User: What surface does this nanobody cover on its target, the ribonuclease P protein component from the Terrabacteria group?

Target: MKKKYRIKKYSEIDAVYRKRDAKNDSYFAVYQANDPEAKNFRFAMSIGTKYGNAVQRNLIKRRVRMIVSDLQDQFIINKLFLIVIRPKAKQLDYQEIKSKLTLLLKKSKLMENKNAKTL

Starting nanobody: QVQLVESGGALVQPGGSLRLSCAASGFTSRFSIMRWYRQAPGKEREWVAGIITGSGRTSYEDSVEGRFTISRDDARNTVYLQMNSLKPEDTAVYYCTKEVFDLQSQTQPDYWGQGTQVTVSS

Predicted complex (target, then binder):
């Protein structure tokens, strides 16, 4: 992921920790916050050692980064989000990860609505 | 040098109470997700309770809800597990964990303490 999508300081992620809700399923949770000073969306991942070994954790992190990169033009700019990866996500293939995570990102109001107002 | 230090484990009688502490040091982030896990002899590690230190949102495993309370002291970077109405089935090593954002990796890895022994026996 390009440097502009990285969180630069801890105070920026603090807003996510202050939120009291998340959108989730059995595999992922998505926490989000407004990021009014940002010029781009930013995100991070949470994954615990209960997920699996280092190879398995690196694989899912790589897949999630790829999905976020593929969707990058659809995200609302003034948002920061944290993707929590639950151990059950180890059971999913790439297309299942993409489908379930994309749904949660939309439910979290992180992506632009498709509508006919501009083309 | 990040550290999580659990304390407060002891031998107690059934029906007794105990308060565990988990002090965190060396972490640069103010807020995190902190959890208690436990592992009884011959059993897998199981989640007990969790707290998001920023919002104060808590959650509990069903068998401890109503008996155990997780709380925080953000100024001391410490979480507590108040355990009431203790049962022999609560006997385990209790582990504190902390998930905290890491700027370098751009991920939120977890960290584990060494554990503290709680024994409930008559």

Model: It covers a target helix bearing Tyr10, Ile13, Asp14, Tyr17 and Arg18, the loop before it, and a neighboring stretch, mostly strand, from Ala44 to Thr49. The binder's CDR1 and CDR2 loops lie along the helix, while CDR3 reaches from the loop across to the strand. Numbering is sequential along each chain, not by an antibody scheme. The structures and all effects on binding are computed estimates, plausible but unmeasured.

User: With the start as the working design, what do Q104E and D110L do together?

Model: They are expected to hurt. In CDR3, Gln104 makes a backbone hydrogen bond with target Arg6, while Asp110 rests on target Gly48 and hydrogen-bonds to Thr49. Leucine's side chain cannot form such bonds, which may matter, but the variant has no reliable placement and neither substitution is isolated.

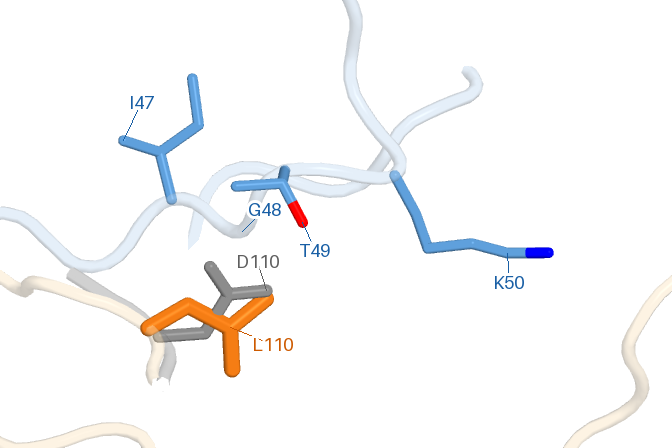
D110L beside target Gly48 and Thr49, with the old side chain gray, the new one orange and target residues blue. In every panel, a dashed line is a polar contact in that particular model; some don't hold up in repeat predictions, and the text doesn't count them.

User: What about Q106Y?

Model: Predicted affinity is lower. Gln106 in CDR3 lies against target Arg6 and Ile7 and hydrogen-bonds to the Ile7 backbone. Where tyrosine would sit is uncertain, but its rigid ring may be unable to reproduce the slender amide's fit.

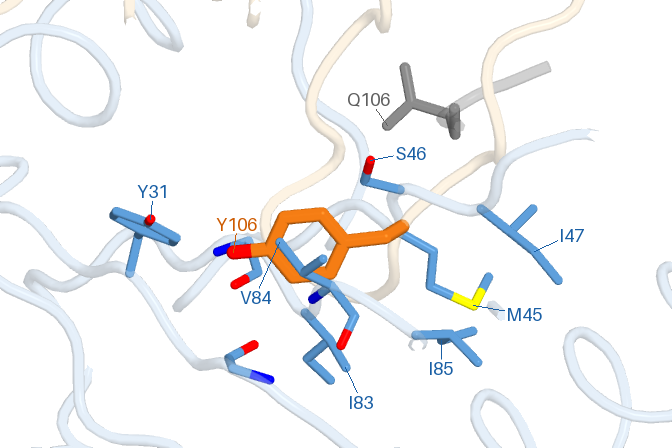
Q106Y with target Met45, Ser46 and Ile47.

User: And S32W?

Model: This is expected to hurt. Ser32 in CDR1 only grazes target Tyr17, and the tryptophan's contacts are unresolved. With little contact to lose, the likelier problem is that a bulky ring crowds the loop.

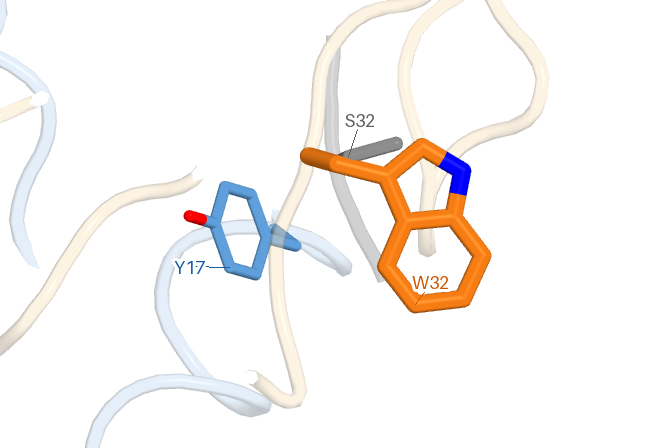
S32W near target Tyr17.

User: How does Q108W with D110Q fare?

Model: The pair lowers predicted affinity. Gln108 in CDR3 bridges the target's helix and strand, hydrogen-bonding to Tyr17, touching Ser46 and pairing backbones with Met45. Tryptophan might disrupt that bridge, and a longer side chain at 110 might miss target Thr49. The variant cannot be placed with confidence, so either could be responsible.

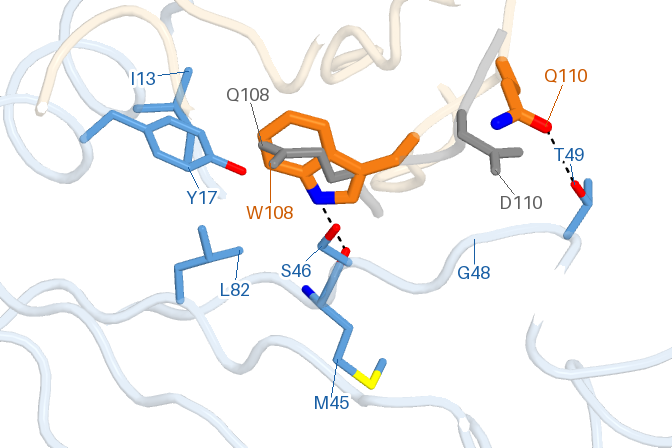
Q108W and D110Q with target Tyr17, Met45, Ser46 and Thr49.

User: What happens with D102W?

Model: Predicted affinity drops. Asp102 in CDR3 makes only glancing contact with target Tyr10, and no dependable arrangement emerges for tryptophan, so the contacts do not explain the loss.

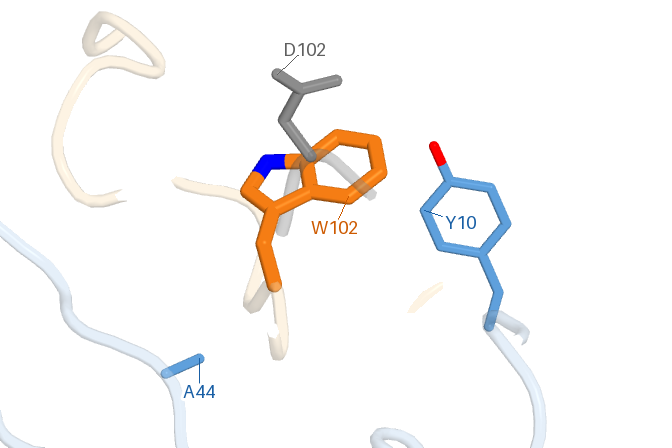
D102W with target Tyr10 and Ala44.

User: And D102V?

Model: Valine is also expected to hurt, again without a clear binding geometry. Since hydrophobic residues of very different sizes both lose, bulk alone is an unlikely cause. Aspartate may support the loop's shape or suit this lysine- and arginine-rich target.

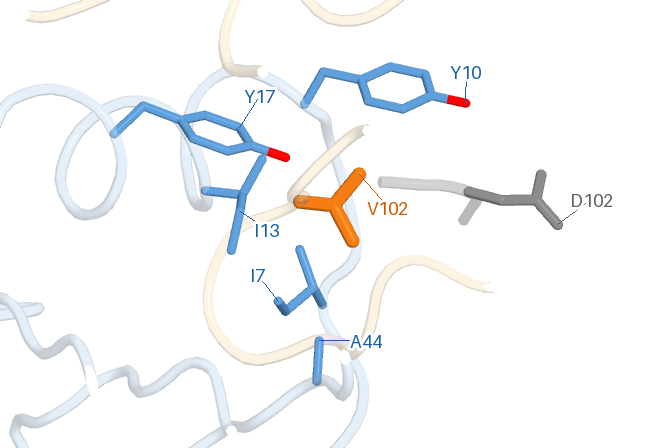
D102V with target Ile7, Tyr10 and Ile13.

User: What does G54Y do?

Model: It is expected to help, and it joins the working design. Gly54 in CDR2 merely brushes target Tyr17 and Arg18, whereas tyrosine lies against Tyr10, Ser11 and Asp14, plausibly covering helix surface that glycine cannot reach.

The binder also shifts. Its Phe31 gains target Tyr10 and Ile13 while leaving Arg18, and its Ile33 meets target Tyr17. Binder Arg30 moves away from target Arg18, which may relieve charge repulsion, although binder Ser55 loses a backbone hydrogen bond with target Tyr17. The benefit may come from this reseating as well as from the ring itself.

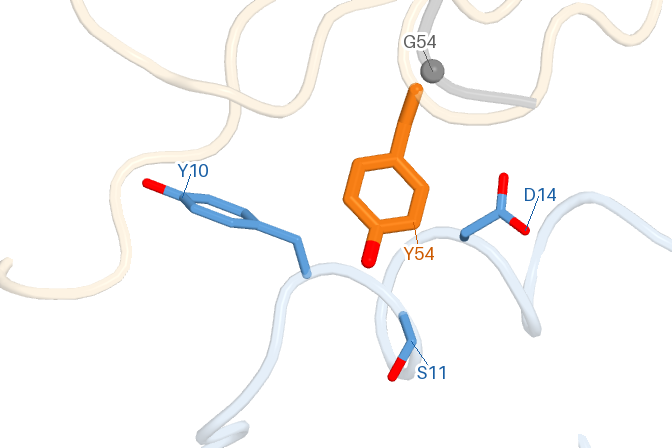
G54Y with target Tyr10, Ser11 and Asp14.

User: On that background, what about S29P and F101M?

Model: Predicted affinity is far lower. Ser29 in CDR1 now hardly reaches target Tyr10, but Phe101 in CDR3 nestles among target Ile7, Tyr10, Ile13 and Ala44. Flexible methionine may fill that hydrophobic patch less well than a flat ring, and proline may distort CDR1. The variant's placement is uncertain, and the two effects cannot be separated.

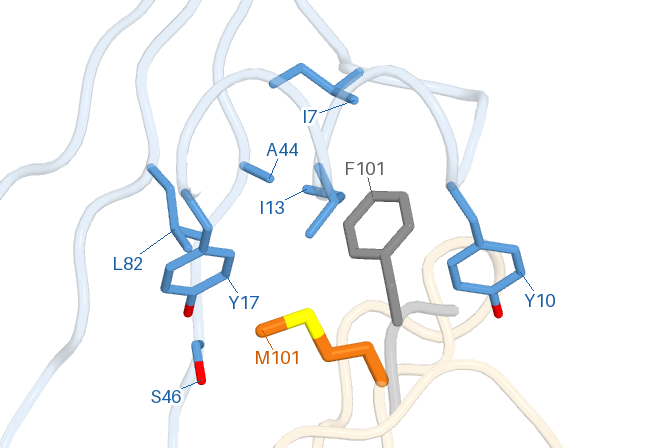
F101M among target Ile7, Tyr10, Ile13 and Ala44.

User: How about F31I?

Model: That is expected to hurt a great deal. Phe31 in CDR1 spans target Tyr10, Ile13, Asp14 and Tyr17, about two helical turns. Isoleucine's contacts cannot be assigned, but the result suggests that a shorter, branched hydrophobe is no replacement for the ring.

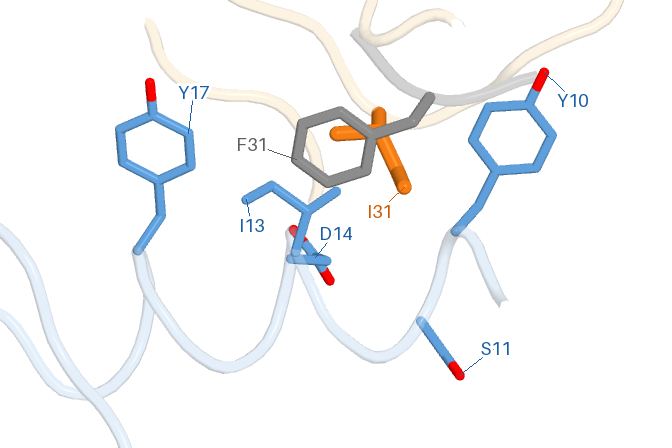
F31I with target Tyr10, Ile13, Asp14 and Tyr17.

User: What if S105E is combined with D110L?

Model: Predicted affinity falls steeply, and the binder has no settled position. In the working design's CDR3, Ser105 just skims target Arg65, while Asp110 touches target Gly48 and hydrogen-bonds to the Thr49 backbone. Losing that bond is a reasonable suspect, as both variants containing D110L fare worse, but each carries another substitution.

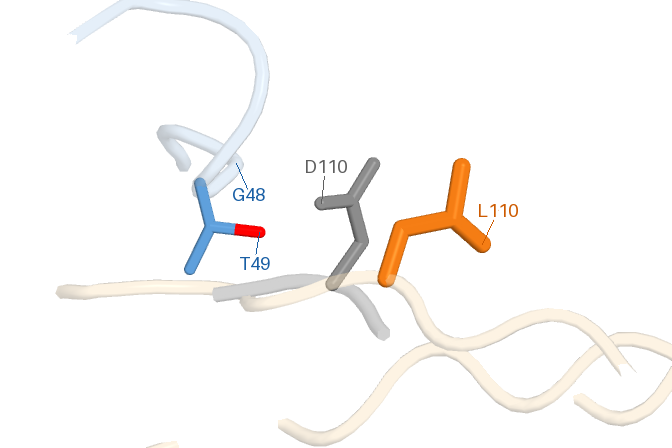
D110L beside target Gly48 and Thr49.

User: And F31K with S105W?

Model: Together they are expected to hurt severely. Lysine puts a charge where binder Phe31 covers the target helix, and tryptophan adds bulk where binder Ser105 has almost no contact. The ring's loss could be enough, given F31I, though no trustworthy geometry shows what either new residue does.

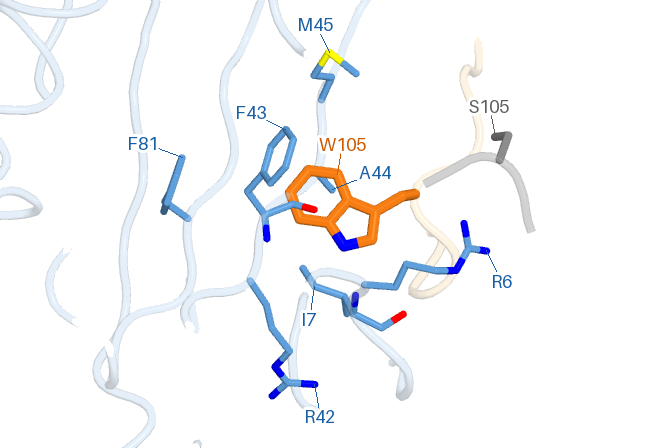
S105W with target Arg6, Ile7, Ala44 and Met45.

User: What does F31D do alone?

Model: It gives much lower predicted affinity. The new contacts are undetermined, but a short, charged aspartate would presumably give up the ring's packing against target Tyr10, Ile13 and Tyr17, and could also repel target Asp14.

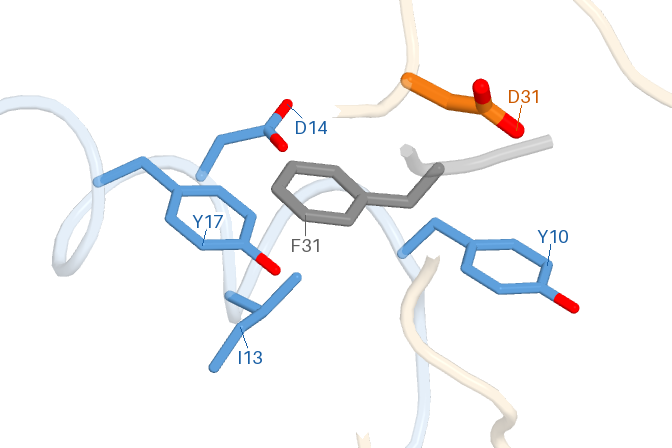
F31D with target Tyr10, Ile13, Asp14 and Tyr17.

User: How does L103N compare?

Model: It is expected to hurt badly. Leu103 in CDR3 lies along target Lys8, Lys9 and Tyr10 and makes a backbone hydrogen bond with target Arg6. Asparagine is similar in size but polar, so lost hydrophobic packing is the likely cost, although the modelled complex is too uncertain to confirm it.

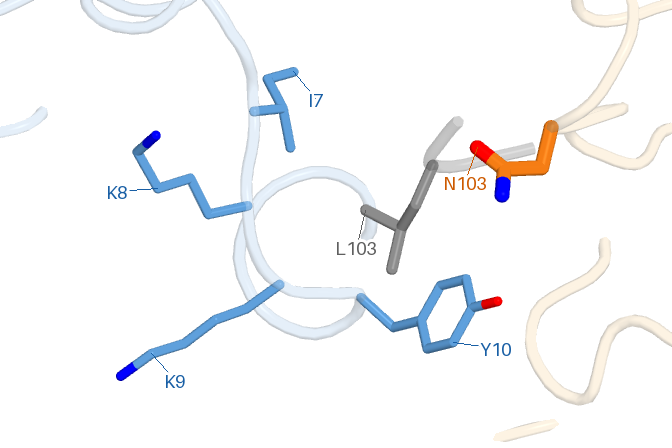
L103N alongside target Lys8, Lys9 and Tyr10.

User: What about S59N?

Model: Predicted affinity is essentially unchanged, so the working design keeps serine. Ser59 in CDR2 has no consistent target contact, while asparagine hydrogen-bonds to target Arg20. Such a bond may do little more than replace those both partners make with water.

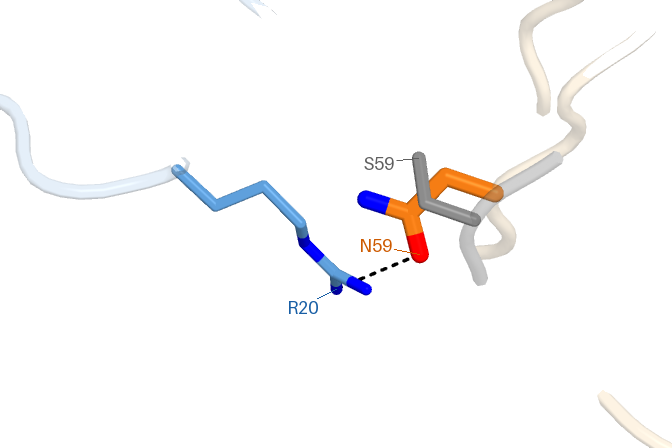
S59N near target Arg20.

User: And P109D?

Model: Predicted affinity is far higher, and Asp109 enters the working design alongside Tyr54. Pro109 in CDR3 scarcely meets target Ile47, whereas aspartate rests against target Thr49 and hydrogen-bonds to it. Elsewhere, binder Ile52 loses contact with target Tyr17. The gain may reflect the new Thr49 contact, release of proline's backbone constraint, or both.

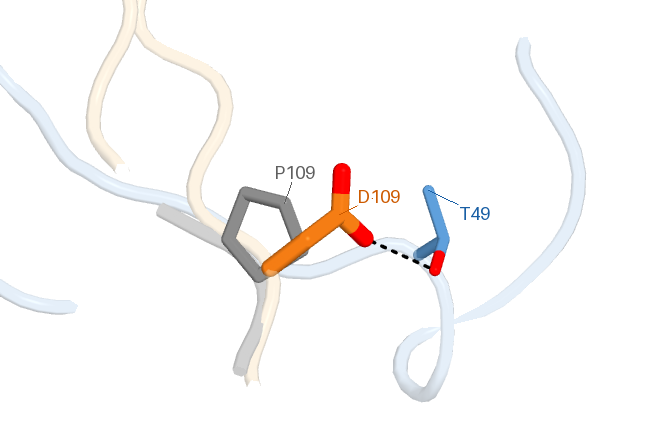
P109D beside target Thr49.

User: From there, what do R57S and D109Y do?

Model: They are expected to help, and both are carried forward. In CDR2, Ser57 keeps the contact that arginine makes with target Arg18 and adds a hydrogen bond to target Arg20. Removing a positive charge beside two arginines is plausibly favorable. Binder Tyr109 stays against target Thr49 without aspartate's hydrogen bond, hinting that the earlier gain owes more to packing or to removing proline.

Binder Ile52 also regains target Tyr17, binder Thr58 forms a backbone hydrogen bond with target Arg20, and binder Gln108 bonds to target Ser46. Neither substitution can be credited alone.

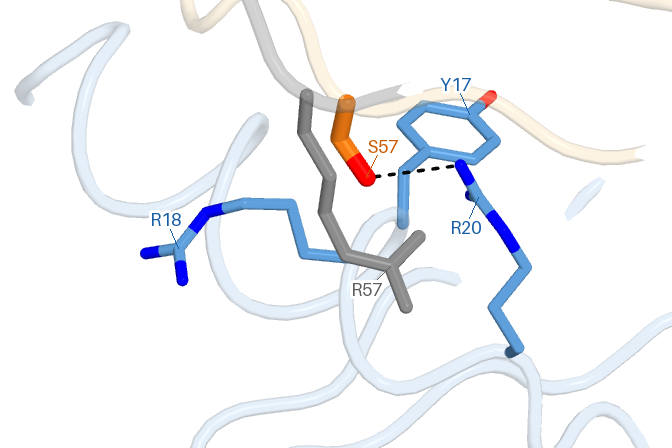
R57S with target Tyr17, Arg18 and Arg20.

User: What is the effect of F101K with Q104W?

Model: Predicted affinity is much lower. In the working design's CDR3, Phe101 now sits against target Ile13, Met45 and Ser46, while Gln104 has only marginal contact with target Arg6. Burying lysine's charge between helix and strand seems the likelier problem, but the variant's position is unresolved and tryptophan may contribute.

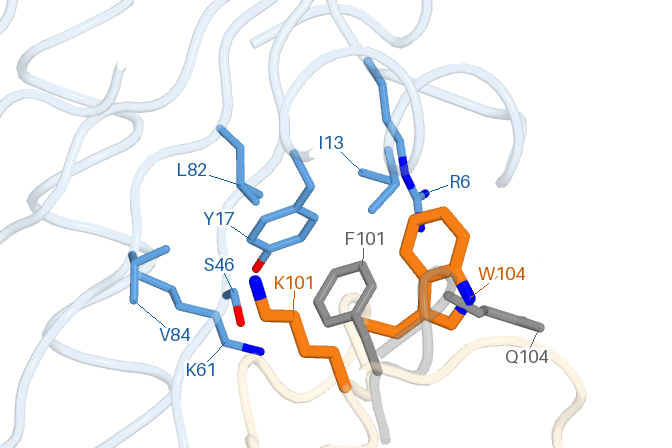
F101K and Q104W with target Arg6, Ile13, Tyr17 and Ser46.

User: How does F31L fare?

Model: It is expected to hurt greatly. Leucine touches the same target residues as phenylalanine: Tyr10, Ile13, Asp14 and Tyr17. However, binder Ile52 loses target Tyr17, and binder Ser59 loses the contact it has by now with target Arg20. The local contacts do not explain so large a drop, though the ring may fit more closely and help seat CDR2.

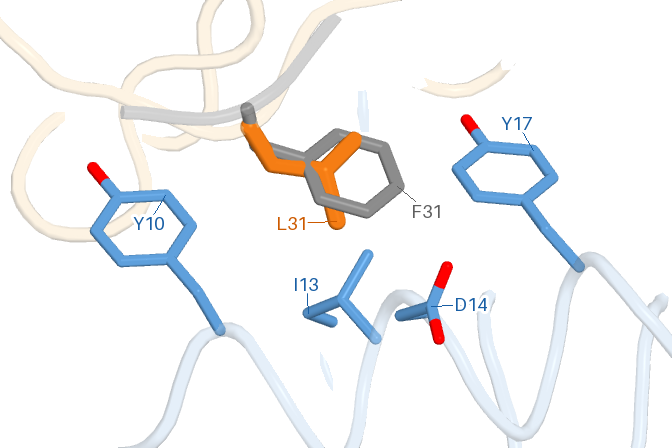
F31L with target Tyr10, Ile13, Asp14 and Tyr17.

User: Which design comes out best overall?

Model: The one carrying G54Y, R57S and P109Y relative to the start. Its predicted affinity is far higher than the starting nanobody's, and its interface is modelled with confidence.

Final design: QVQLVESGGALVQPGGSLRLSCAASGFTSRFSIMRWYRQAPGKEREWVAGIITYSGSTSYEDSVEGRFTISRDDARNTVYLQMNSLKPEDTAVYYCTKEVFDLQSQTQYDYWGQGTQVTVSS

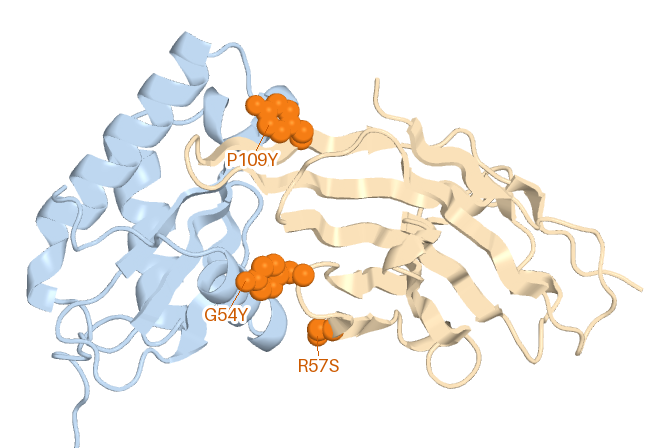
The whole final complex, with the target pale blue, the binder pale orange and the side chains that differ from the start as orange spheres.

User: What does this target want from a binder?

Model: The predictions favor aromatic cover for the target's helix, with binder Phe31 across Tyr10, Ile13, Asp14 and Tyr17, and binder Tyr54 beside it. Position 31 looks especially demanding, since even leucine and isoleucine fall far short. In CDR3, they favor hydrophobic Leu103 against target Lys8 through Tyr10 and, judging from paired substitutions only, Phe101 between helix and strand.

Along the target's strand, they favor keeping binder Gln106 and Gln108, which in the final model hydrogen-bond to the stretch from Met45 to Thr49, largely through its backbone. Binder position 109 does better with a residue that reaches target Thr49, such as tyrosine or aspartate, than with proline. Near target Arg18 and Arg20, a small, neutral hydrogen-bonding residue such as binder Ser57 appears suitable, though its effect is not isolated.

The predictions argue against charges in place of the binder's Phe31 or Phe101, a polar residue at 103, large rings at 32 or 106, and hydrophobic replacements for Asp102. With less certainty, they also favor leaving binder Asp110 alone.